# Designing an antibody Fv against Immunity protein 8

The target is Immunity protein 8 from Streptomyces, or possibly one domain of it. Its binding site combines strands bearing hydrophobic and charged side chains with a loop rich in aspartate and proline.

Target sequence: MILPLTHERAELVEVVRIGDPAGQLGSRGLSGEVVEVWVEDEAREALGLAAELPDSAKYRCFLPGWGIRAYDIDDPGPDPLFEVAFCFQCNGARIWGRDVPEELRRQDFDAQSPAGRELLRRFRACVAS

Starting Fv: VH: QVQLQESGPGLVKPSETLSLTCTVSGGSVSDLYWTWIRQPPGKGLEWIGYIFPKGLKLYNPSLKSRVTISVDTSKSQFSLKLSSVTAADTAVYYCATNNQTSKSGLGLATVWGHGTTVTVSS VL: DIQMTQSPSSVSASVGDRVTITCRASQGINERRAWYQQKPGKAPKLLIYASSNLQSGVPSRFSGSGSGTDFTLTISSLQPEDFATYYCQQGSPIFWTFGQGTKVEIK

Predicted complex (target, then binder):
Amino acid sequence: MILPLTHERAELVEVVRIGDPAGQLGSRGLSGEVVEVWVEDEAREALGLAAELPDSAKYRCFLPGWGIRAYDIDDPGPDPLFEVAFCFQCNGARIWGRDVPEELRRQDFDAQSPAGRELLRRFRACVAS
Amino acid sequence: QVQLQESGPGLVKPSETLSLTCTVSGGSVSDLYWTWIRQPPGKGLEWIGYIFPKGLKLYNPSLKSRVTISVDTSKSQFSLKLSSVTAADTAVYYCATNNQTSKSGLGLATVWGHGTTVTVSS
Amino acid sequence: DIQMTQSPSSVSASVGDRVTITCRASQGINERRAWYQQKPGKAPKLLIYASSNLQSGVPSRFSGSGSGTDFTLTISSLQPEDFATYYCQQGSPIFWTFGQGTKVEIK
Repeated sequence: MILPLTHERAELVEVVRIGDPAGQLGSRGLSGEVVEVWVEDEAREALGLAAELPDSAKYRCFLPGWGIRAYDIDDPGPDPLFEVAFCFQCNGARIWGRDVPEELRRQDFDAQSPAGRELLRRFRACVAS
Repeated sequence: QVQLQESGPGLVKPSETLSLTCTVSGGSVSDLYWTWIRQPPGKGLEWIGYIFPKGLKLYNPSLKSRVTISVDTSKSQFSLKLSSVTAADTAVYYCATNNQTSKSGLGLATVWGHGTTVTVSS
Repeated sequence: DIQMTQSPSSVSASVGDRVTITCRASQGINERRAWYQQKPGKAPKLLIYASSNLQSGVPSRFSGSGSGTDFTLTISSLQPEDFATYYCQQGSPIFWTFGQGTKVEIK
């Protein structure tokens, strides 16, 4: 999966649990509950996993359960560098952000890849008791 | 229930360092973030900075060169140091945090201390 | 560099009145719109978070709404304990900005 170049400046990542997956299809941004914050190395590792996601065949659905918001802590403002919604069921992703090129905004990824399984495991760990 | 109490000198001379401590009682501090907010007399609120649960520190850019926030989890305390103070730093200083029941409250102050007045005067 | 501007700066109102306070951001903000109440000599108290959610223990006469750069706090029927100063806030995990405040006074 190709992340925006700004991902290299991200030191803080909010983990979002998407409570209304169907509501994301026409959305202008990621919506949901922040359930965890990854900082420094943990943020970089998660973004690295996302960047390593192999391409895949597109499915017709988009019912994302998880997302991230990536921030540059040295560029104070209300907006993240970018946001991602991941549909691990549908092998689809959406990316929002001011500087995100149009060609990156809709991508497919292999959720069954080693990187896909590990990223989903990390997401699920954020809400495990 | 979590309770916060600010302490420190009420009067600080210009060019010196303002030093405040916030003491936390009545809860777990491992999943909270810690913030300082100030309010000059008759004016609004200004965010100073905070620390994330994993120890990352963030400061308001307008104060970043003069501010240090630190945490002592073994004493359930965190502190603020503001160097090179002027009369513009006269304010009520609040420590605050978010109740840990949900991390969806990032960027919020749900629990506040009582505030301590700091006057910068010669 | 976000400025938060509240309108009005003050309002004189009677018990039972509907009061609306507007907050405008100088540029786009996220969903982390909050409202705080502050009485003289007291710390602020959170009323509304994430644009429209009531904090625990806040009466249902308080409501929040809005999107984009403009959002509002509404008190549907003003009570004696509601005479206070109200602050809007935008919060990101890396930067907080407060409005200058709106004083609600007895008429």

All structures and binding outcomes here are computed predictions, with no affinity measurements behind them. Binder residues are marked VH or VL, and unmarked residues belong to the target. Numbering is sequential along each chain.

## Step 1: VH L56R

What does arginine do at this CDR-H2 position? It is predicted to be deleterious. Leucine rests against V39, E40 and I73, whereas arginine keeps only V39. The pose shifts and VH L58 also loses I73, suggesting that a long, charged side chain fits this patch poorly. The starting design remains the current lead.

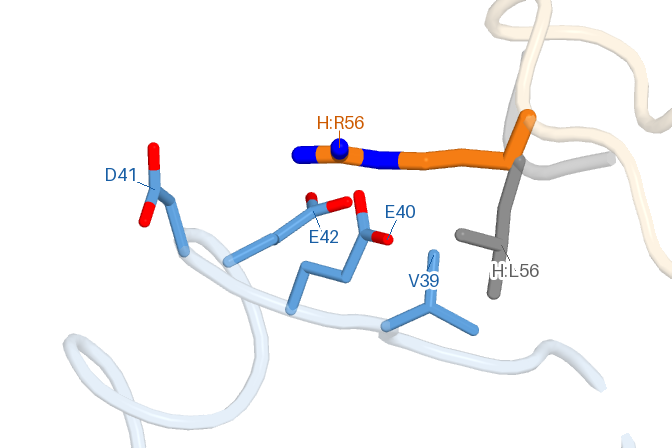
VH L56R near V39, E40, D41 and E42, with the old binder overlaid on the new pose (old side chain gray, new orange, target blue). Only one of the repeated predictions is pictured each time, with dashes for its possible hydrogen bonds; the text goes by what most predictions agree on, which may be fewer bonds.

## Step 2: VH L56P and VL G28D/R32K

How do these CDR-H2 and CDR-L1 mutations fare? By the model, the variant is less likely to bind, and it is dropped. Proline keeps leucine's partners, lysine keeps the E14 salt bridge and adds a hydrogen bond to Y71, and aspartate makes no lasting contact. The cost may lie elsewhere: VH F52 loses V37, VH K54 loses E42, and VH K103 loses V35.

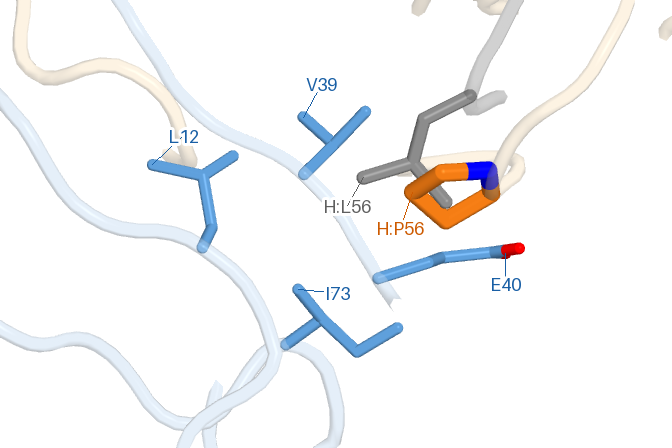
VH L56P with L12, V39, E40 and I73.

## Step 3: VH S104V and VL E31N/P93V

What follows from changing both CDR3 loops and CDR-L1? The set is predicted to destabilize the complex and is discarded. Originally, VH S104 forms a backbone hydrogen bond with V34, VL P93 nestles against L12, E14 and Y71, and VL E31 has no stable partner. The variant cannot be placed reliably, so the cause stays open.

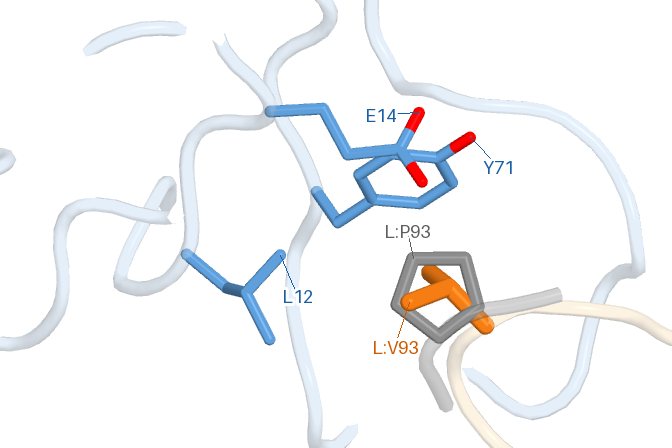
VL P93V with L12, E14 and Y71.

## Step 4: VH S104H and VL I29L/P93F

What if those CDR3 positions take aromatic rings, alongside a conservative CDR-L1 swap? This too is predicted to be deleterious and is not kept. No dependable binding geometry emerges. VL I29 has no regular contact to lose, and removing the rigid proline may unsettle CDR-L3, but no mutation is isolated.

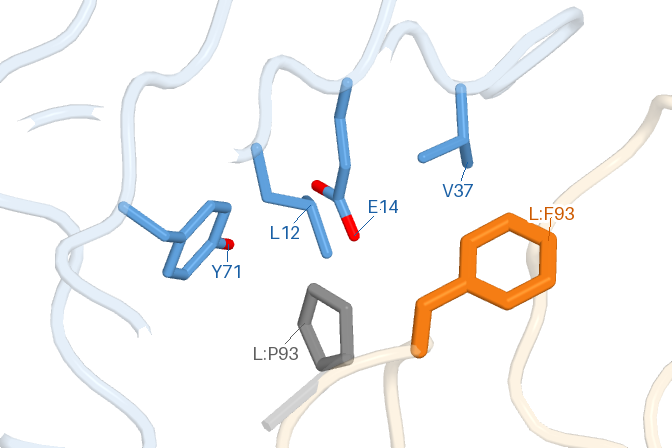
VL P93F with L12, E14, V37 and Y71.

## Step 5: VH L58Y

How does tyrosine compare with leucine here in CDR-H2? The model makes it far less likely to bind, so leucine stays. Leucine lies against I73, while the mutant has no well-defined pose. The larger ring may not fit beside I73.

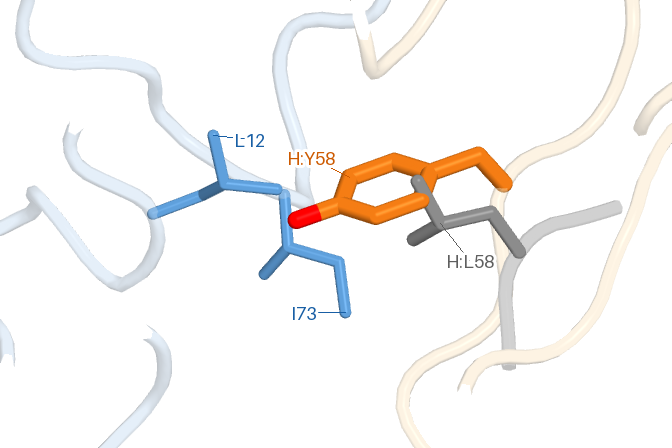
VH L58Y with L12 and I73.

## Step 6: VL P93W

What does tryptophan alone do in CDR-L3? It is predicted to destabilize the complex and is rejected. Of proline's partners L12, E14 and Y71, only Y71 remains. The Fv shifts and the VH K54 salt bridge to E42 breaks, consistent with too much bulk in a tight space.

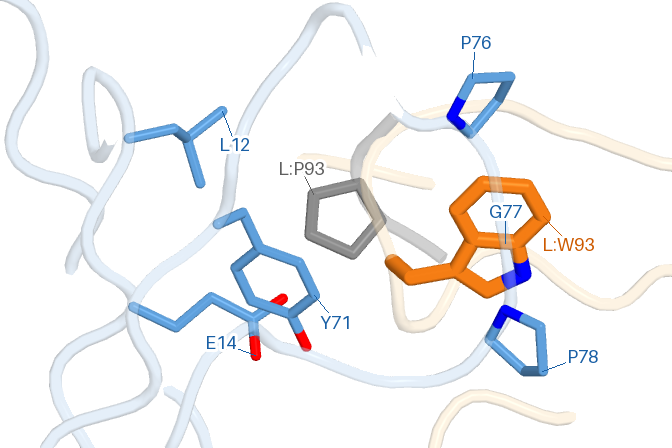
VL P93W with L12, E14, Y71 and P76 to P78.

## Step 7: VH K103G/G105I and VL N30R

What comes of altering CDR-H3 while adding arginine to CDR-L1? The combination is predicted to be beneficial and becomes the current lead. Where asparagine only grazes P78, VL R30 contacts P78 and P80 and forms salt bridges with D79 and E83, despite the nearby positive R69. VH G103 trades lysine's V35 contact and E36 salt bridge for a backbone hydrogen bond to E33, while VH I105 newly covers V34, V35 and E36. Both charge pairing and packing may contribute.

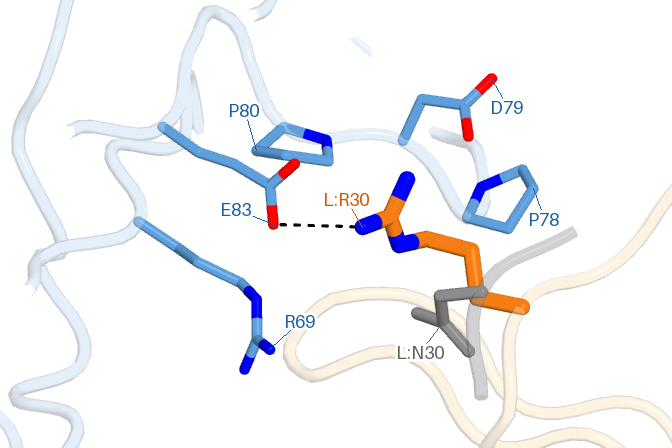
VL N30R with R69, P78, D79, P80 and E83.

## Step 8: VL R30I/R32T

What happens when uncharged residues replace these CDR-L1 arginines? Binding becomes less likely, by the model, so both arginines stay. The salt bridges to D79, E83 and E14 vanish, isoleucine merely brushes P78 and D79, and threonine finds no partner. This acidic surface appears to favor positive charge.

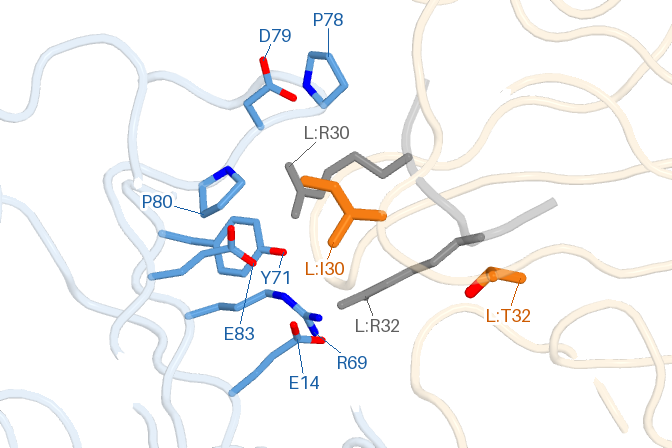
VL R30I/R32T with E14, R69, Y71, P78 to P80 and E83.

## Step 9: VH Y33I/K54H and VL S92N

How do these CDR-H1, CDR-H2 and CDR-L3 mutations combine? They are predicted to be deleterious and are set aside. Histidine loses lysine's E42 salt bridge and V39 contact. Asparagine bonds to the backbone of P78 rather than G77, and VH position 33 stays unengaged. VH I105 also loses its packing along V34 to E36, which may add to the cost.

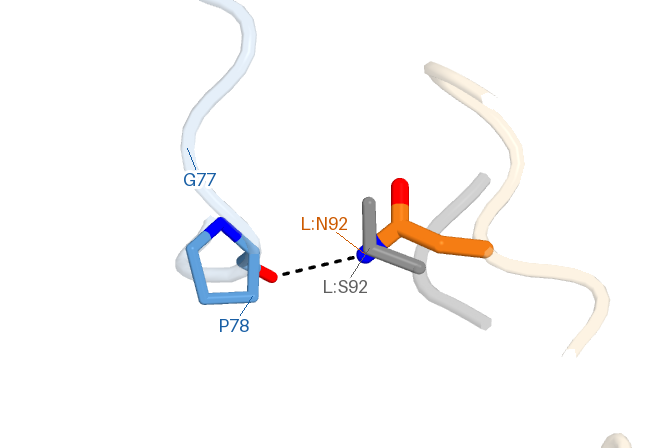
VL S92N with G77 and P78.

## Step 10: VH Y33R/L106I and VL R32M

What results from this change to CDR-H1, CDR-H3 and CDR-L1? It is predicted to destabilize the complex, leaving the current lead unchanged. Methionine cannot keep the E14 salt bridge, VH R33 only skims V37, and VH position 106 moves from L12 and V37 to V35 and E36. The VH K54 bridge to E42 also disappears, so lost charge pairing is a plausible cause.

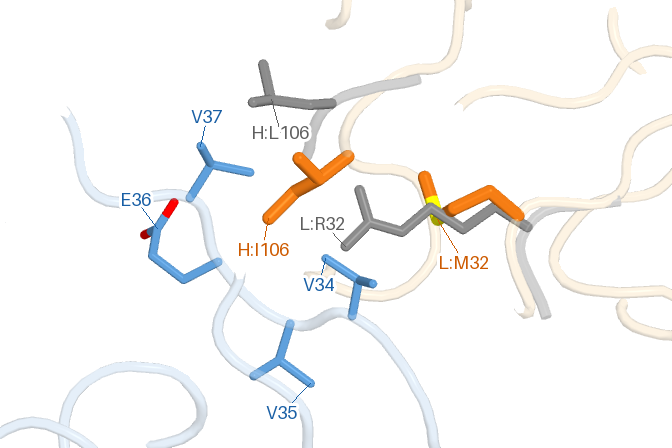
VH L106I and VL R32M with V34 to V37, the old binder overlaid on the new pose.

## Step 11: VH V29I/L58K

What about isoleucine in CDR-H1 with lysine in CDR-H2? The pair is predicted to stabilize the complex and is carried forward. Lysine preserves leucine's contact with I73 and adds a hydrogen bond to its backbone, while VH position 29 has no persistent contact either way. VL P93 regains L12. Such gains may outweigh the lost salt bridges to E42 and D74.

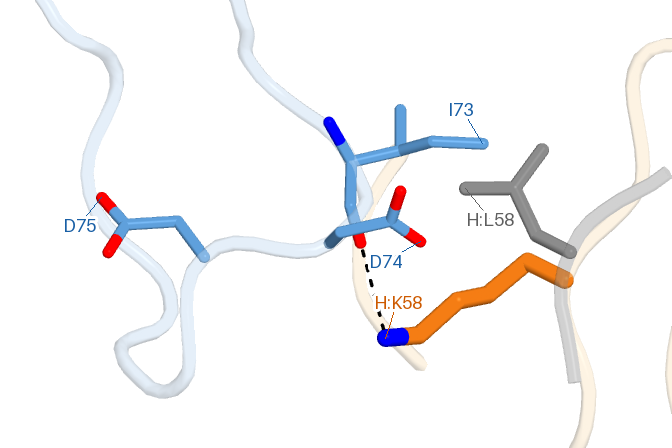
VH L58K with I73, D74 and D75.

## Step 12: VH K58V/S104V/L106I

How do β-branched residues fare in CDR-H2 and CDR-H3? By the model, this variant is more likely to bind, and it becomes the current lead. VH V58 holds I73 without the hydrogen bond, VH V104 remains peripheral, and VH I106 settles onto L12 and V37, which leucine now scarcely reaches. VH K64 recovers its D74 bridge, though VL R30 loses D79.

Closer hydrophobic packing may explain the gain. VH S104V and VH L106I each appear in an earlier rejected set, so a group's result need not apply to each member.

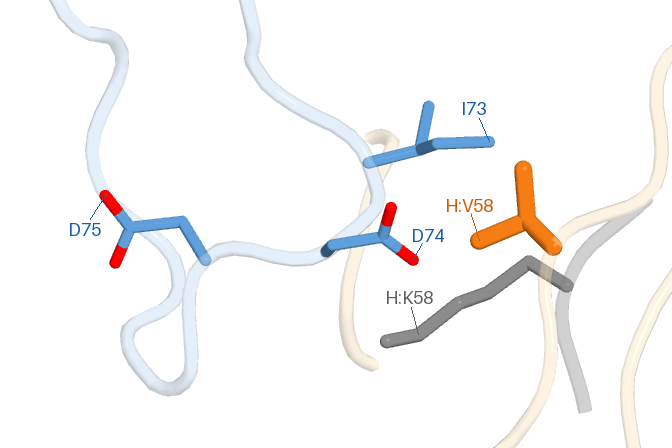
VH K58V with I73, D74 and D75.

## Step 13: VL I94H

What does histidine do in place of this CDR-L3 isoleucine? It is predicted to be beneficial and is retained. It keeps Y71, I73, G77 and P78, adds D75 and hydrogen-bonds to the D72 backbone. A polar ring seems to suit this loop by packing and bonding at once. Salt bridges to E42 and D79 also return.

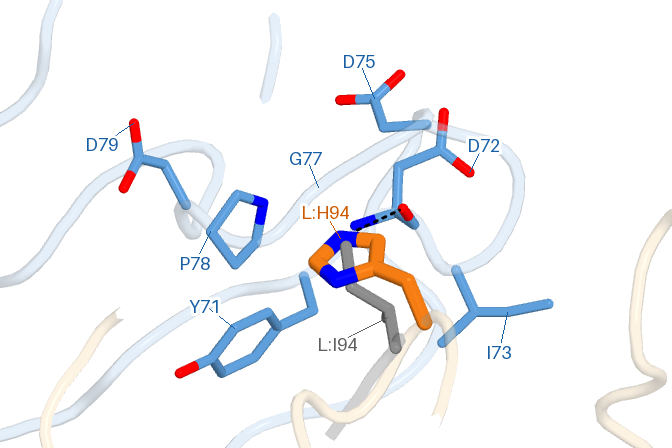
VL I94H with Y71, D72, I73, D75 and G77 to D79.

## Step 14: VH F52Y/L108N

What is the effect of more polar residues in CDR-H2 and CDR-H3? The pair is predicted to be strongly deleterious and is dropped. Phenylalanine contacts L12, V37 and V39, but tyrosine keeps only V39, and bonds to E42 and E33 are lost elsewhere. The hydroxyl may be unwelcome in this hydrophobic patch. VH position 108 has no sustained target contact, but asparagine there could alter the loop's shape.

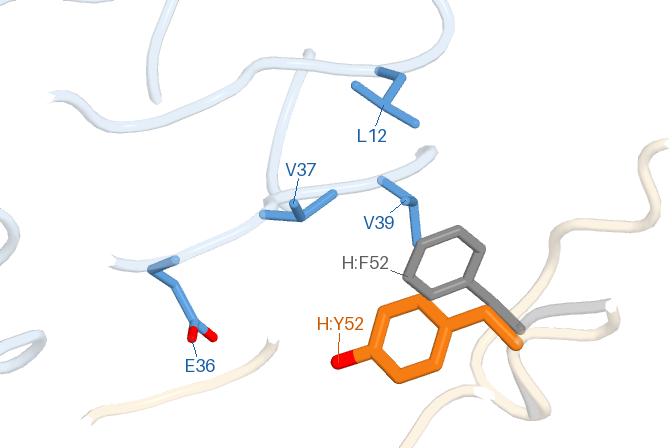
VH F52Y with L12, E36, V37 and V39.

## The resulting design

The best design is that of step 13, predicted to be far more likely to bind than the start. It carries VH V29I/L58V/K103G/S104V/G105I/L106I and VL N30R/I94H.

Its sequence: VH: QVQLQESGPGLVKPSETLSLTCTVSGGSISDLYWTWIRQPPGKGLEWIGYIFPKGLKVYNPSLKSRVTISVDTSKSQFSLKLSSVTAADTAVYYCATNNQTSGVIIGLATVWGHGTTVTVSS VL: DIQMTQSPSSVSASVGDRVTITCRASQGIRERRAWYQQKPGKAPKLLIYASSNLQSGVPSRFSGSGSGTDFTLTISSLQPEDFATYYCQQGSPHFWTFGQGTKVEIK

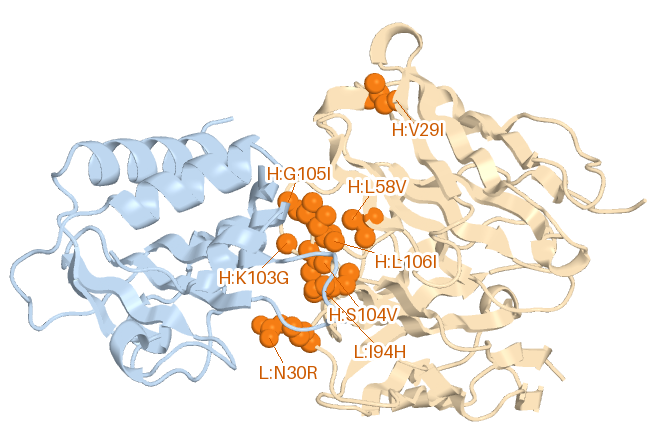
The whole complex, with the target pale blue, the binder pale orange and side chains that differ from the start as orange spheres.

## What this target wants

The predictions favor hydrophobic side chains over L12, V34 to V39 and I73, supplied by VH F52, L56, V58, I105 and I106. Around them, they favor positive charges: VL R30 for D79 and E83, VL R32 for E14, VH K54 for E42 and VH K64 for D74. In CDR-L3, they favor compact VL P93 and hydrogen-bonding VL H94.

Single mutations argue against arginine at VH 56, tyrosine at VH 58 and tryptophan at VL 93. Combined mutations suggest, less firmly, avoiding a hydroxyl at VH 52 or the removal of positive charge from VL 30, VL 32 and VH 54.